Interviewer: The target is a DUF4440 domain-containing protein from a Deltaproteobacteria bacterium.

Its sequence is: MHFRDKNLFVCVSAFAIIFSGCASNEPPDQQSELKTIIAKYNNAIVEAYKNQNFEYLTQVATEEELNKIGIIINSYRQSDQIMEAEIRKIDFREVKIDGDKAVVKTSEDWSYRWLNYKTGQEVEPPQDIHYELLYQVIKKDGKWLVDAVEEIKEGNKS

The starting minibinder is: MSINVIRKAQRIINKIFKLLKNVDDDEEFDKLLEKIGEEIKEIKKELNEKDRKIFKRILLQALDFIEGKVGSQKEKVRKIKKVIKKIFKE

Co-folded model of the target and the binder:
Amino acid sequence: MHFRDKNLFVCVSAFAIIFSGCASNEPPDQQSELKTIIAKYNNAIVEAYKNQNFEYLTQVATEEELNKIGIIINSYRQSDQIMEAEIRKIDFREVKIDGDKAVVKTSEDWSYRWLNYKTGQEVEPPQDIHYELLYQVIKKDGKWLVDAVEEIKEGNKS
Amino acid sequence: MSINVIRKAQRIINKIFKLLKNVDDDEEFDKLLEKIGEEIKEIKKELNEKDRKIFKRILLQALDFIEGKVGSQKEKVRKIKKVIKKIFKE
């Protein structure tokens, strides 16, 4: 649906901007698809932490990653804690695709609190945290799935 | 505070899975496991007693999961479990 504006207006147009959107060495739809999967993963992970509803994670994560998340959530639940979180901002810093594998780096701002599972009471008030994250994503049966997530350490500075 | 345990656990679990998947040489395995153990010790020092319990549980449950998947590497998984249990006894 781009017939009208791309070639008819010589004015210019922010062509470097358009080109920058495609600069990651892959078709724009693959880059956009990966960003969409990571956004869906983040919505699914927040739902899983709060309500232990893994339905949405199964659509966007590998079985291995889903099981790692389940282990983490179950361990907190055994201590009567659930997490309520909001992801306030995601900036996609880097997308690299190599065949059926991809690495995506993000900067993310989260707000979170811990609640007692049995009472619903706050264990800690809402707090903010900033993450630099790396997502390992793999393509299985034509679908991109998140296979691992980890915090990026700038070298061994921390 | 406790959300930092999640990111630290993710990092350690990913390193353990990579170790089991990619390292066949026993001497290299033991060297890398020693490095992972030192990282676990440093994380433990930063955690209060409650978070240490959760961190240990996450690590051991992740190893139970992968032990069911790897069959022929159960001895290596048990070696990693022994290292983790020793760290949290101290």

Designer: Every structure and binding outcome here is computed, not measured.

Interviewer: What does R7->M do in the binder's first helix?

Designer: Predicted affinity decreases. Methionine still lies against target Y131 and L133 but trades E151 for V149 and E150. Arginine's positive charge may suit this acidic neighborhood better.

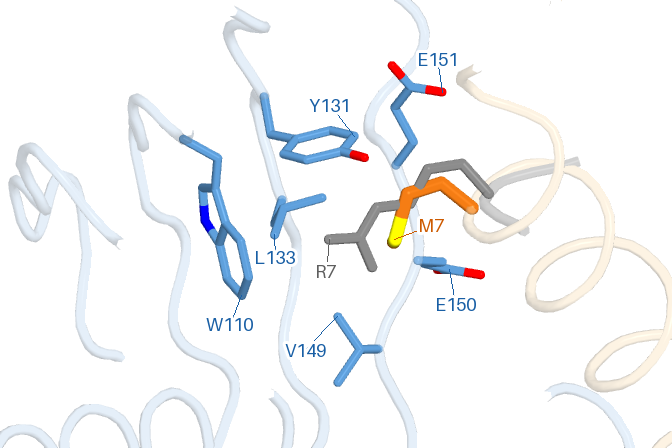
R7->M near target Y131, L133 and E151, with the old side chain gray, the new one orange and target residues blue. Throughout, dashed lines are the polar contacts of just the one model drawn; the text follows the consensus of the predictions, so the two can differ.

Interviewer: And K21->G, further along that helix?

Designer: This mutant decreases predicted affinity. The salt bridge to target E64 disappears, and flexible glycine may also loosen the helix.

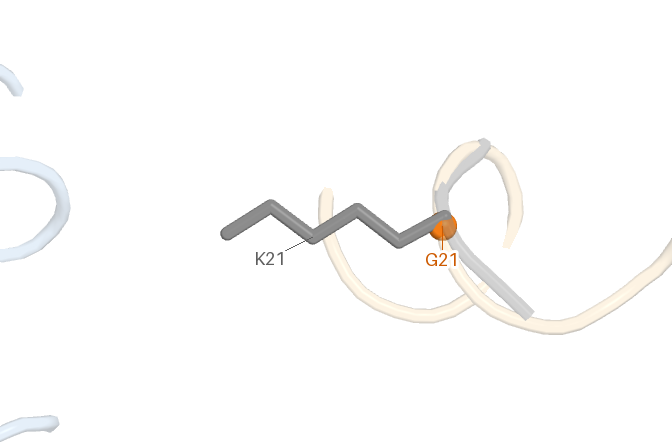
K21->G, with the old binder laid onto the new pose.

Interviewer: What about R7->H + I54->V?

Designer: The pair decreases predicted affinity. Histidine hydrogen-bonds to target Y131 but loses L133 and E151, while valine, in the third helix, still meets target Y76. That points toward position 7 without isolating it.

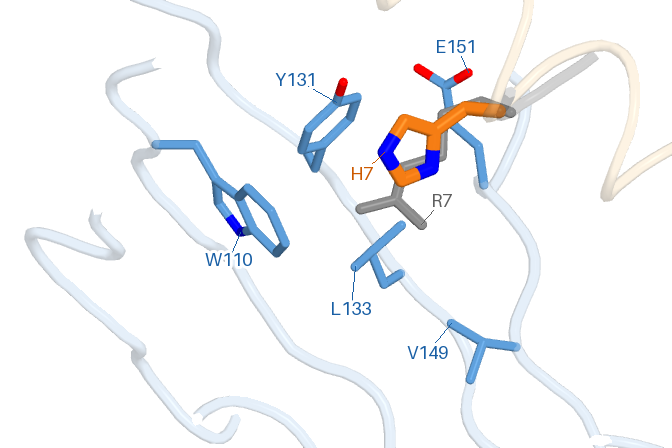
R7->H near target Y131, L133 and E151.

Interviewer: How does Q10->G + R11->Y + R57->M fare?

Designer: Predicted affinity decreases sharply. In the third helix, methionine cannot make arginine's hydrogen bonds to target Q78 and the S75 backbone. Position 10 stays marginal, and removing the positive charge at 11 from beside target K153 evidently fails to compensate.

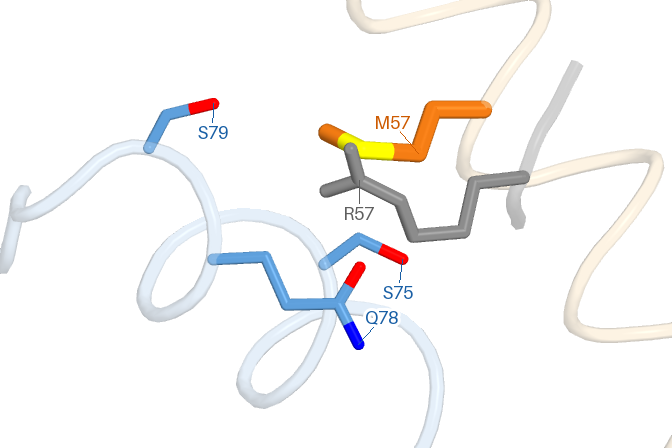
R57->M beside target S75, Q78 and S79.

Interviewer: What happens with M1->N + S2->K + K50->V?

Designer: Predicted affinity increases, and this becomes the baseline. At the binder's N-terminus, asparagine hydrogen-bonds to target Q127. Lysine gives up serine's hydrogen bond to target W114 but adds a salt bridge to E124, while V50 has no steady contact. The new charge pair plausibly helps, though no substitution is tested alone.

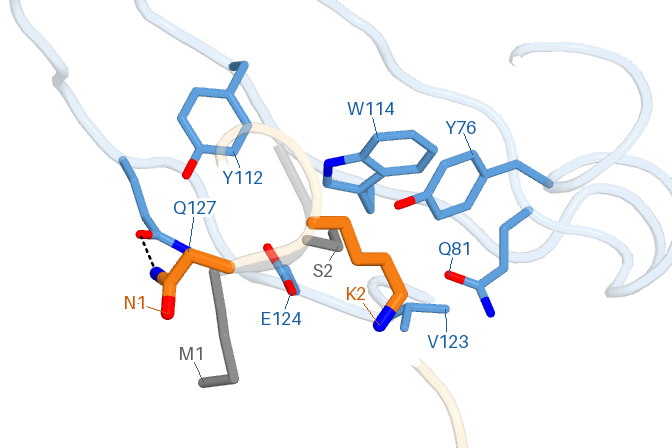
S2->K and M1->N near target W114, E124 and Q127.

Interviewer: And I3->M + R7->F on that baseline?

Designer: There is a decrease in predicted affinity. Methionine, early in the first helix, loses isoleucine's contacts with target W110 and I129. Phenylalanine keeps target Y131 and L133 and reaches E151, but offers that acid no complementary charge.

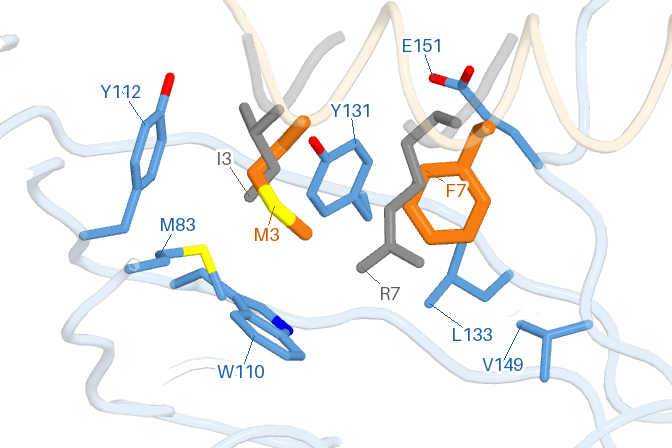
I3->M and R7->F among target W110, Y112, Y131 and L133.

Interviewer: What comes of I6->L + R57->Q?

Designer: Predicted affinity decreases. Leucine occupies the same hydrophobic target patch of Y49, I72, Y76 and W114, adding M83. Glutamine retains the hydrogen bond to target Q78 but not to the S75 backbone, and binder K69 loses its salt bridge to target E63. Those polar losses may be responsible.

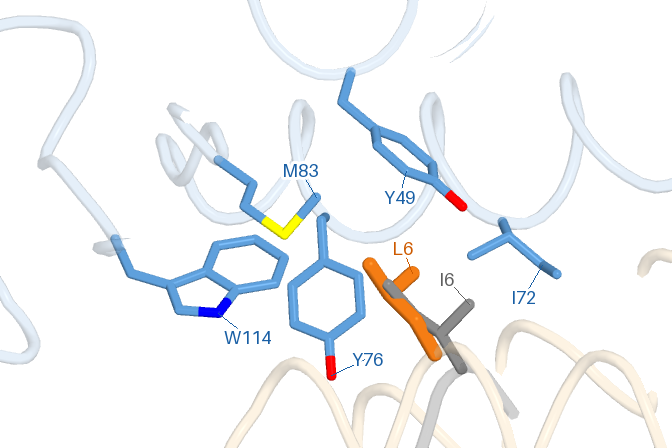
I6->L among target Y49, I72, Y76, M83 and W114.

Interviewer: How about R7->W + F17->Y?

Designer: Together they decrease predicted affinity. Tryptophan hydrogen-bonds to target Y131, but tyrosine loses phenylalanine's contact with target K68, and binder N14 loses its hydrogen bond to the target V149 backbone. The bulkier rings may unsettle the first helix's fit.

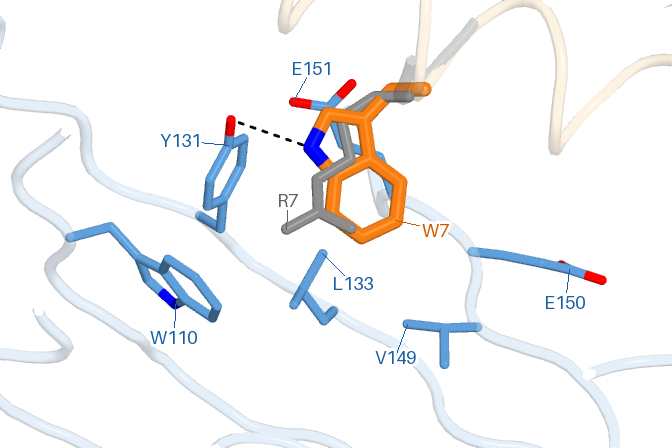
R7->W near target Y131, L133 and V149.

Interviewer: And V5->I + R57->A + I58->V?

Designer: The decrease in predicted affinity is large. Alanine removes arginine's hydrogen bonds, and the shorter valine keeps target I72 but loses S75. Closer contact between binder I5 and target Y76 apparently cannot offset this.

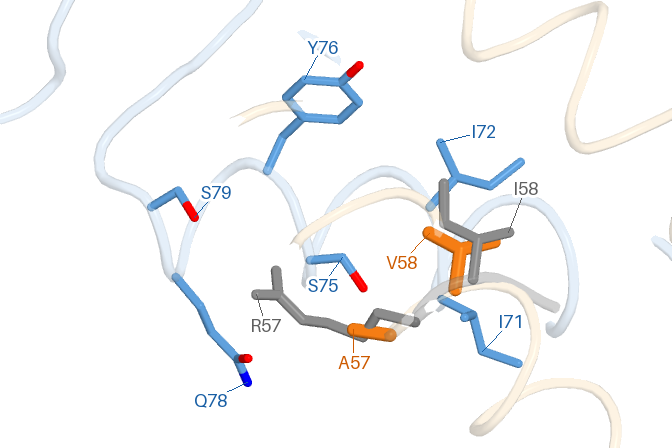
I58->V and R57->A near target I72, S75 and Q78.

Interviewer: What does F65->Y do in the third helix?

Designer: It increases predicted affinity and joins the baseline. Both rings rest against target E64 and N67, so the contacts do not explain the gain. A hydroxyl may simply suit these polar surroundings.

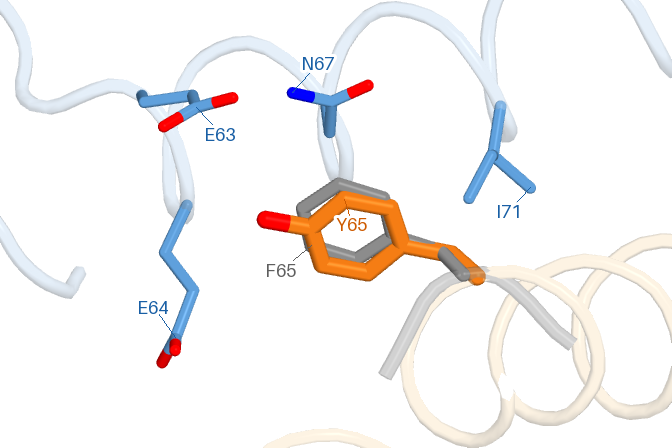
F65->Y beside target E63, E64, N67 and I71.

Interviewer: How does K2->Y + R7->T compare?

Designer: Predicted affinity decreases greatly. Tyrosine only grazes the target, giving up lysine's salt bridge to E124 and its hydrogen bonds. Threonine loses target L133. Both substitutions remove positive charge near target acids, a likely cost.

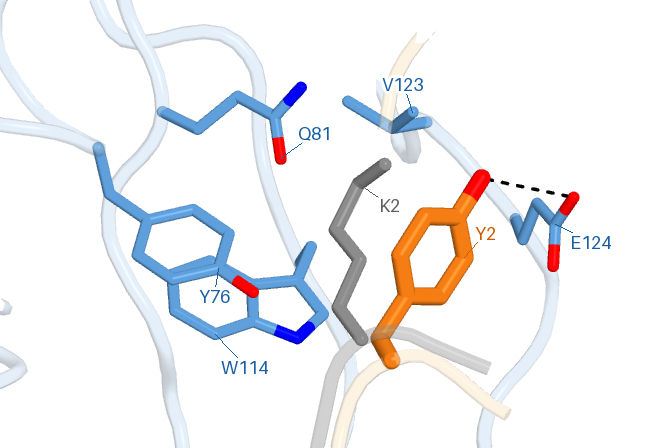
K2->Y near target Y76, Q81, W114 and E124.

Interviewer: What about F17->T + I54->L?

Designer: This mutant shows a large decrease in predicted affinity. Small threonine cannot replace the ring lying against target E64 and K68, and binder K21 loses its salt bridge. Leucine keeps target Y76 and adds S75, so position 17 is the likelier cause.

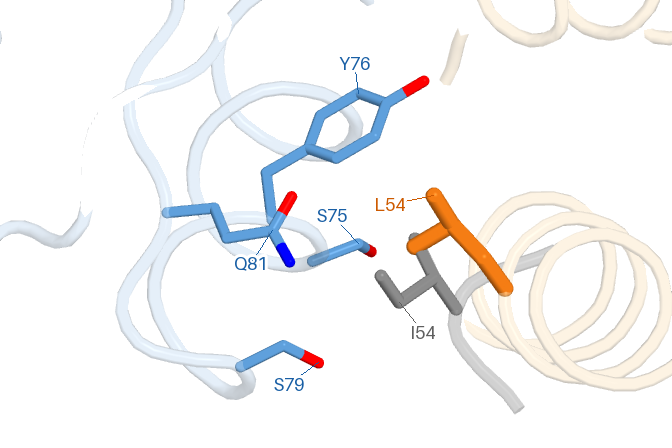
I54->L beside target S75, Y76 and S79.

Interviewer: And I3->M + K21->V + R57->I?

Designer: Predicted affinity decreases steeply. Position 3 loses its hold on target W110, Y112, I129 and Y131, position 21 its salt bridge, and position 57 its hydrogen bonds. Their shares of the cost cannot be separated.

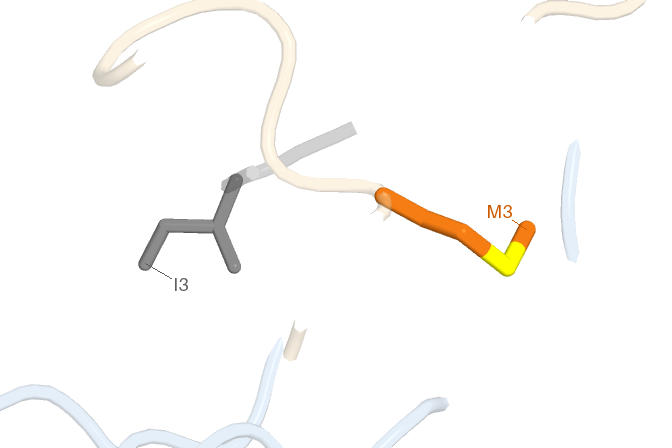
I3->M, with the old binder laid onto the new pose.

Interviewer: What happens with R7->Q + I58->L?

Designer: A large decrease in predicted affinity follows. In the baseline, arginine meets target Y131 and L133, and isoleucine meets I72 and S75. The mutant cannot be placed reliably on the target, so its contacts offer no explanation.

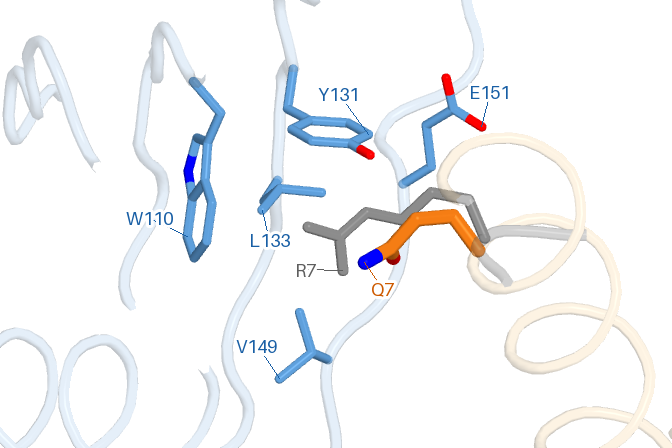
R7->Q with target Y131, L133 and E151.

Interviewer: How does R57->E + I58->P fare?

Designer: It decreases predicted affinity sharply. Glutamate loses the hydrogen bonds to target S75, Q78 and S79. Proline still touches target I72 and S75 but, lacking a backbone amide hydrogen, may distort the third helix.

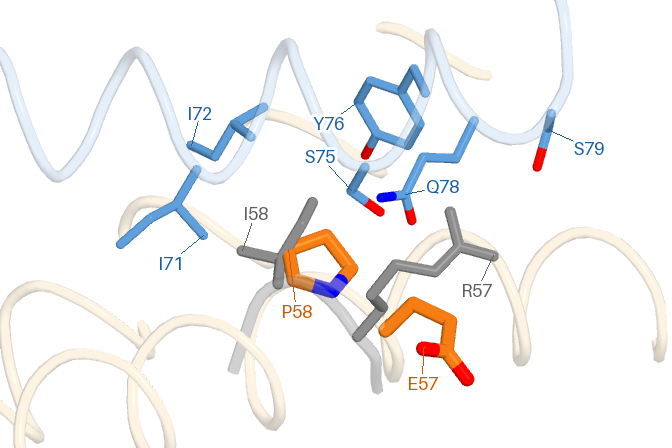
I58->P and R57->E near target I72, S75, Q78 and S79.

Interviewer: What about I6->P + I13->M?

Designer: Predicted affinity increases, making this the baseline. Proline keeps target I72, Y76 and W114 while losing Y49, and methionine keeps target K68 while adding I72. Binder V5 and A9 now meet target Y76 and I72, respectively. Proline may be tolerated this near the helix's start, letting it settle closer, but either substitution could carry the gain.

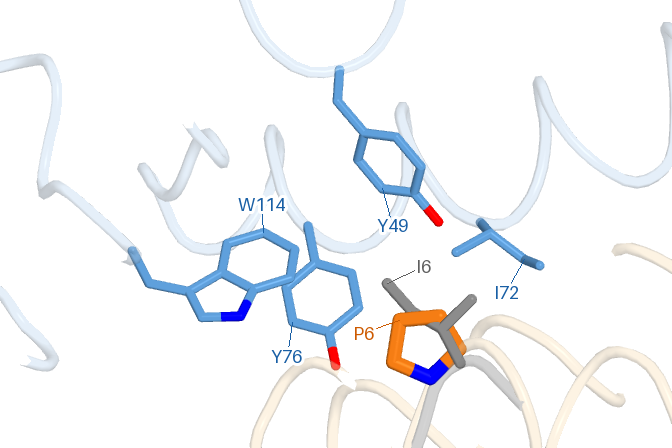
I6->P among target Y49, I72, Y76 and W114.

Interviewer: And K21->R?

Designer: Predicted affinity is essentially unchanged, so the baseline keeps lysine. Either side chain forms the salt bridge to target E64, suggesting that charge matters more than shape here.

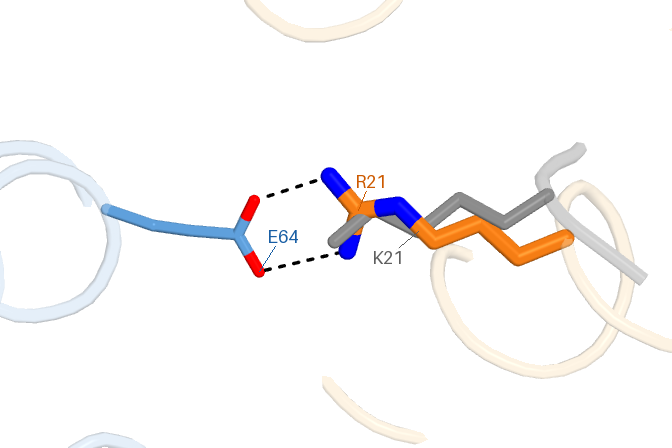
K21->R beside target E64.

Interviewer: Which design is best overall?

Designer: The one carrying M1->N + S2->K + I6->P + I13->M + K50->V + F65->Y, whose predicted affinity is far above the starting design's.

Its sequence is: NKINVPRKAQRIMNKIFKLLKNVDDDEEFDKLLEKIGEEIKEIKKELNEVDRKIFKRILLQALDYIEGKVGSQKEKVRKIKKVIKKIFKE

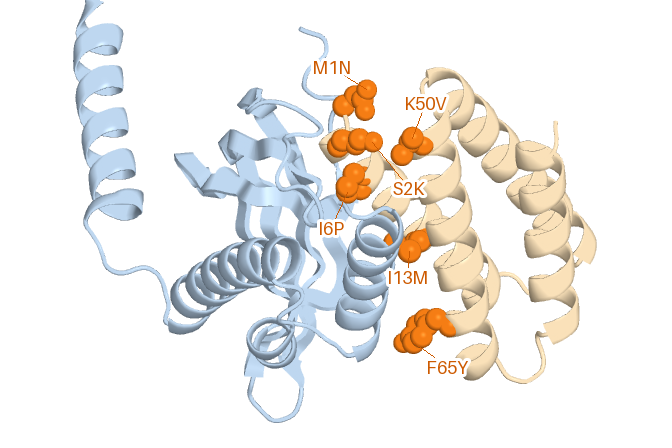
The final complex, with the target pale blue, the binder pale orange and side chains that differ from the start as orange spheres.

Interviewer: What does this target want from a binder?

Designer: The predictions favor a nonpolar center, with binder V5, P6, A9, M13, I54 and I58 covering the target helix around I72 and Y76. Aromatic rings extend it: F17 against target E64 and K68, and Y65 against N67 and I71. Around these, they favor lysine at 2 near target E124, arginine at 7 near Y131 and E151, and either at 21 for E64. Binder R57 supplies hydrogen bonds to target S75, Q78 and S79.

They disfavor removing those positive side chains, shrinking F17, or replacing I3 or I58. Of these cautions, only those at positions 7 and 21 rest on single substitutions; the others are inferred from combined mutants.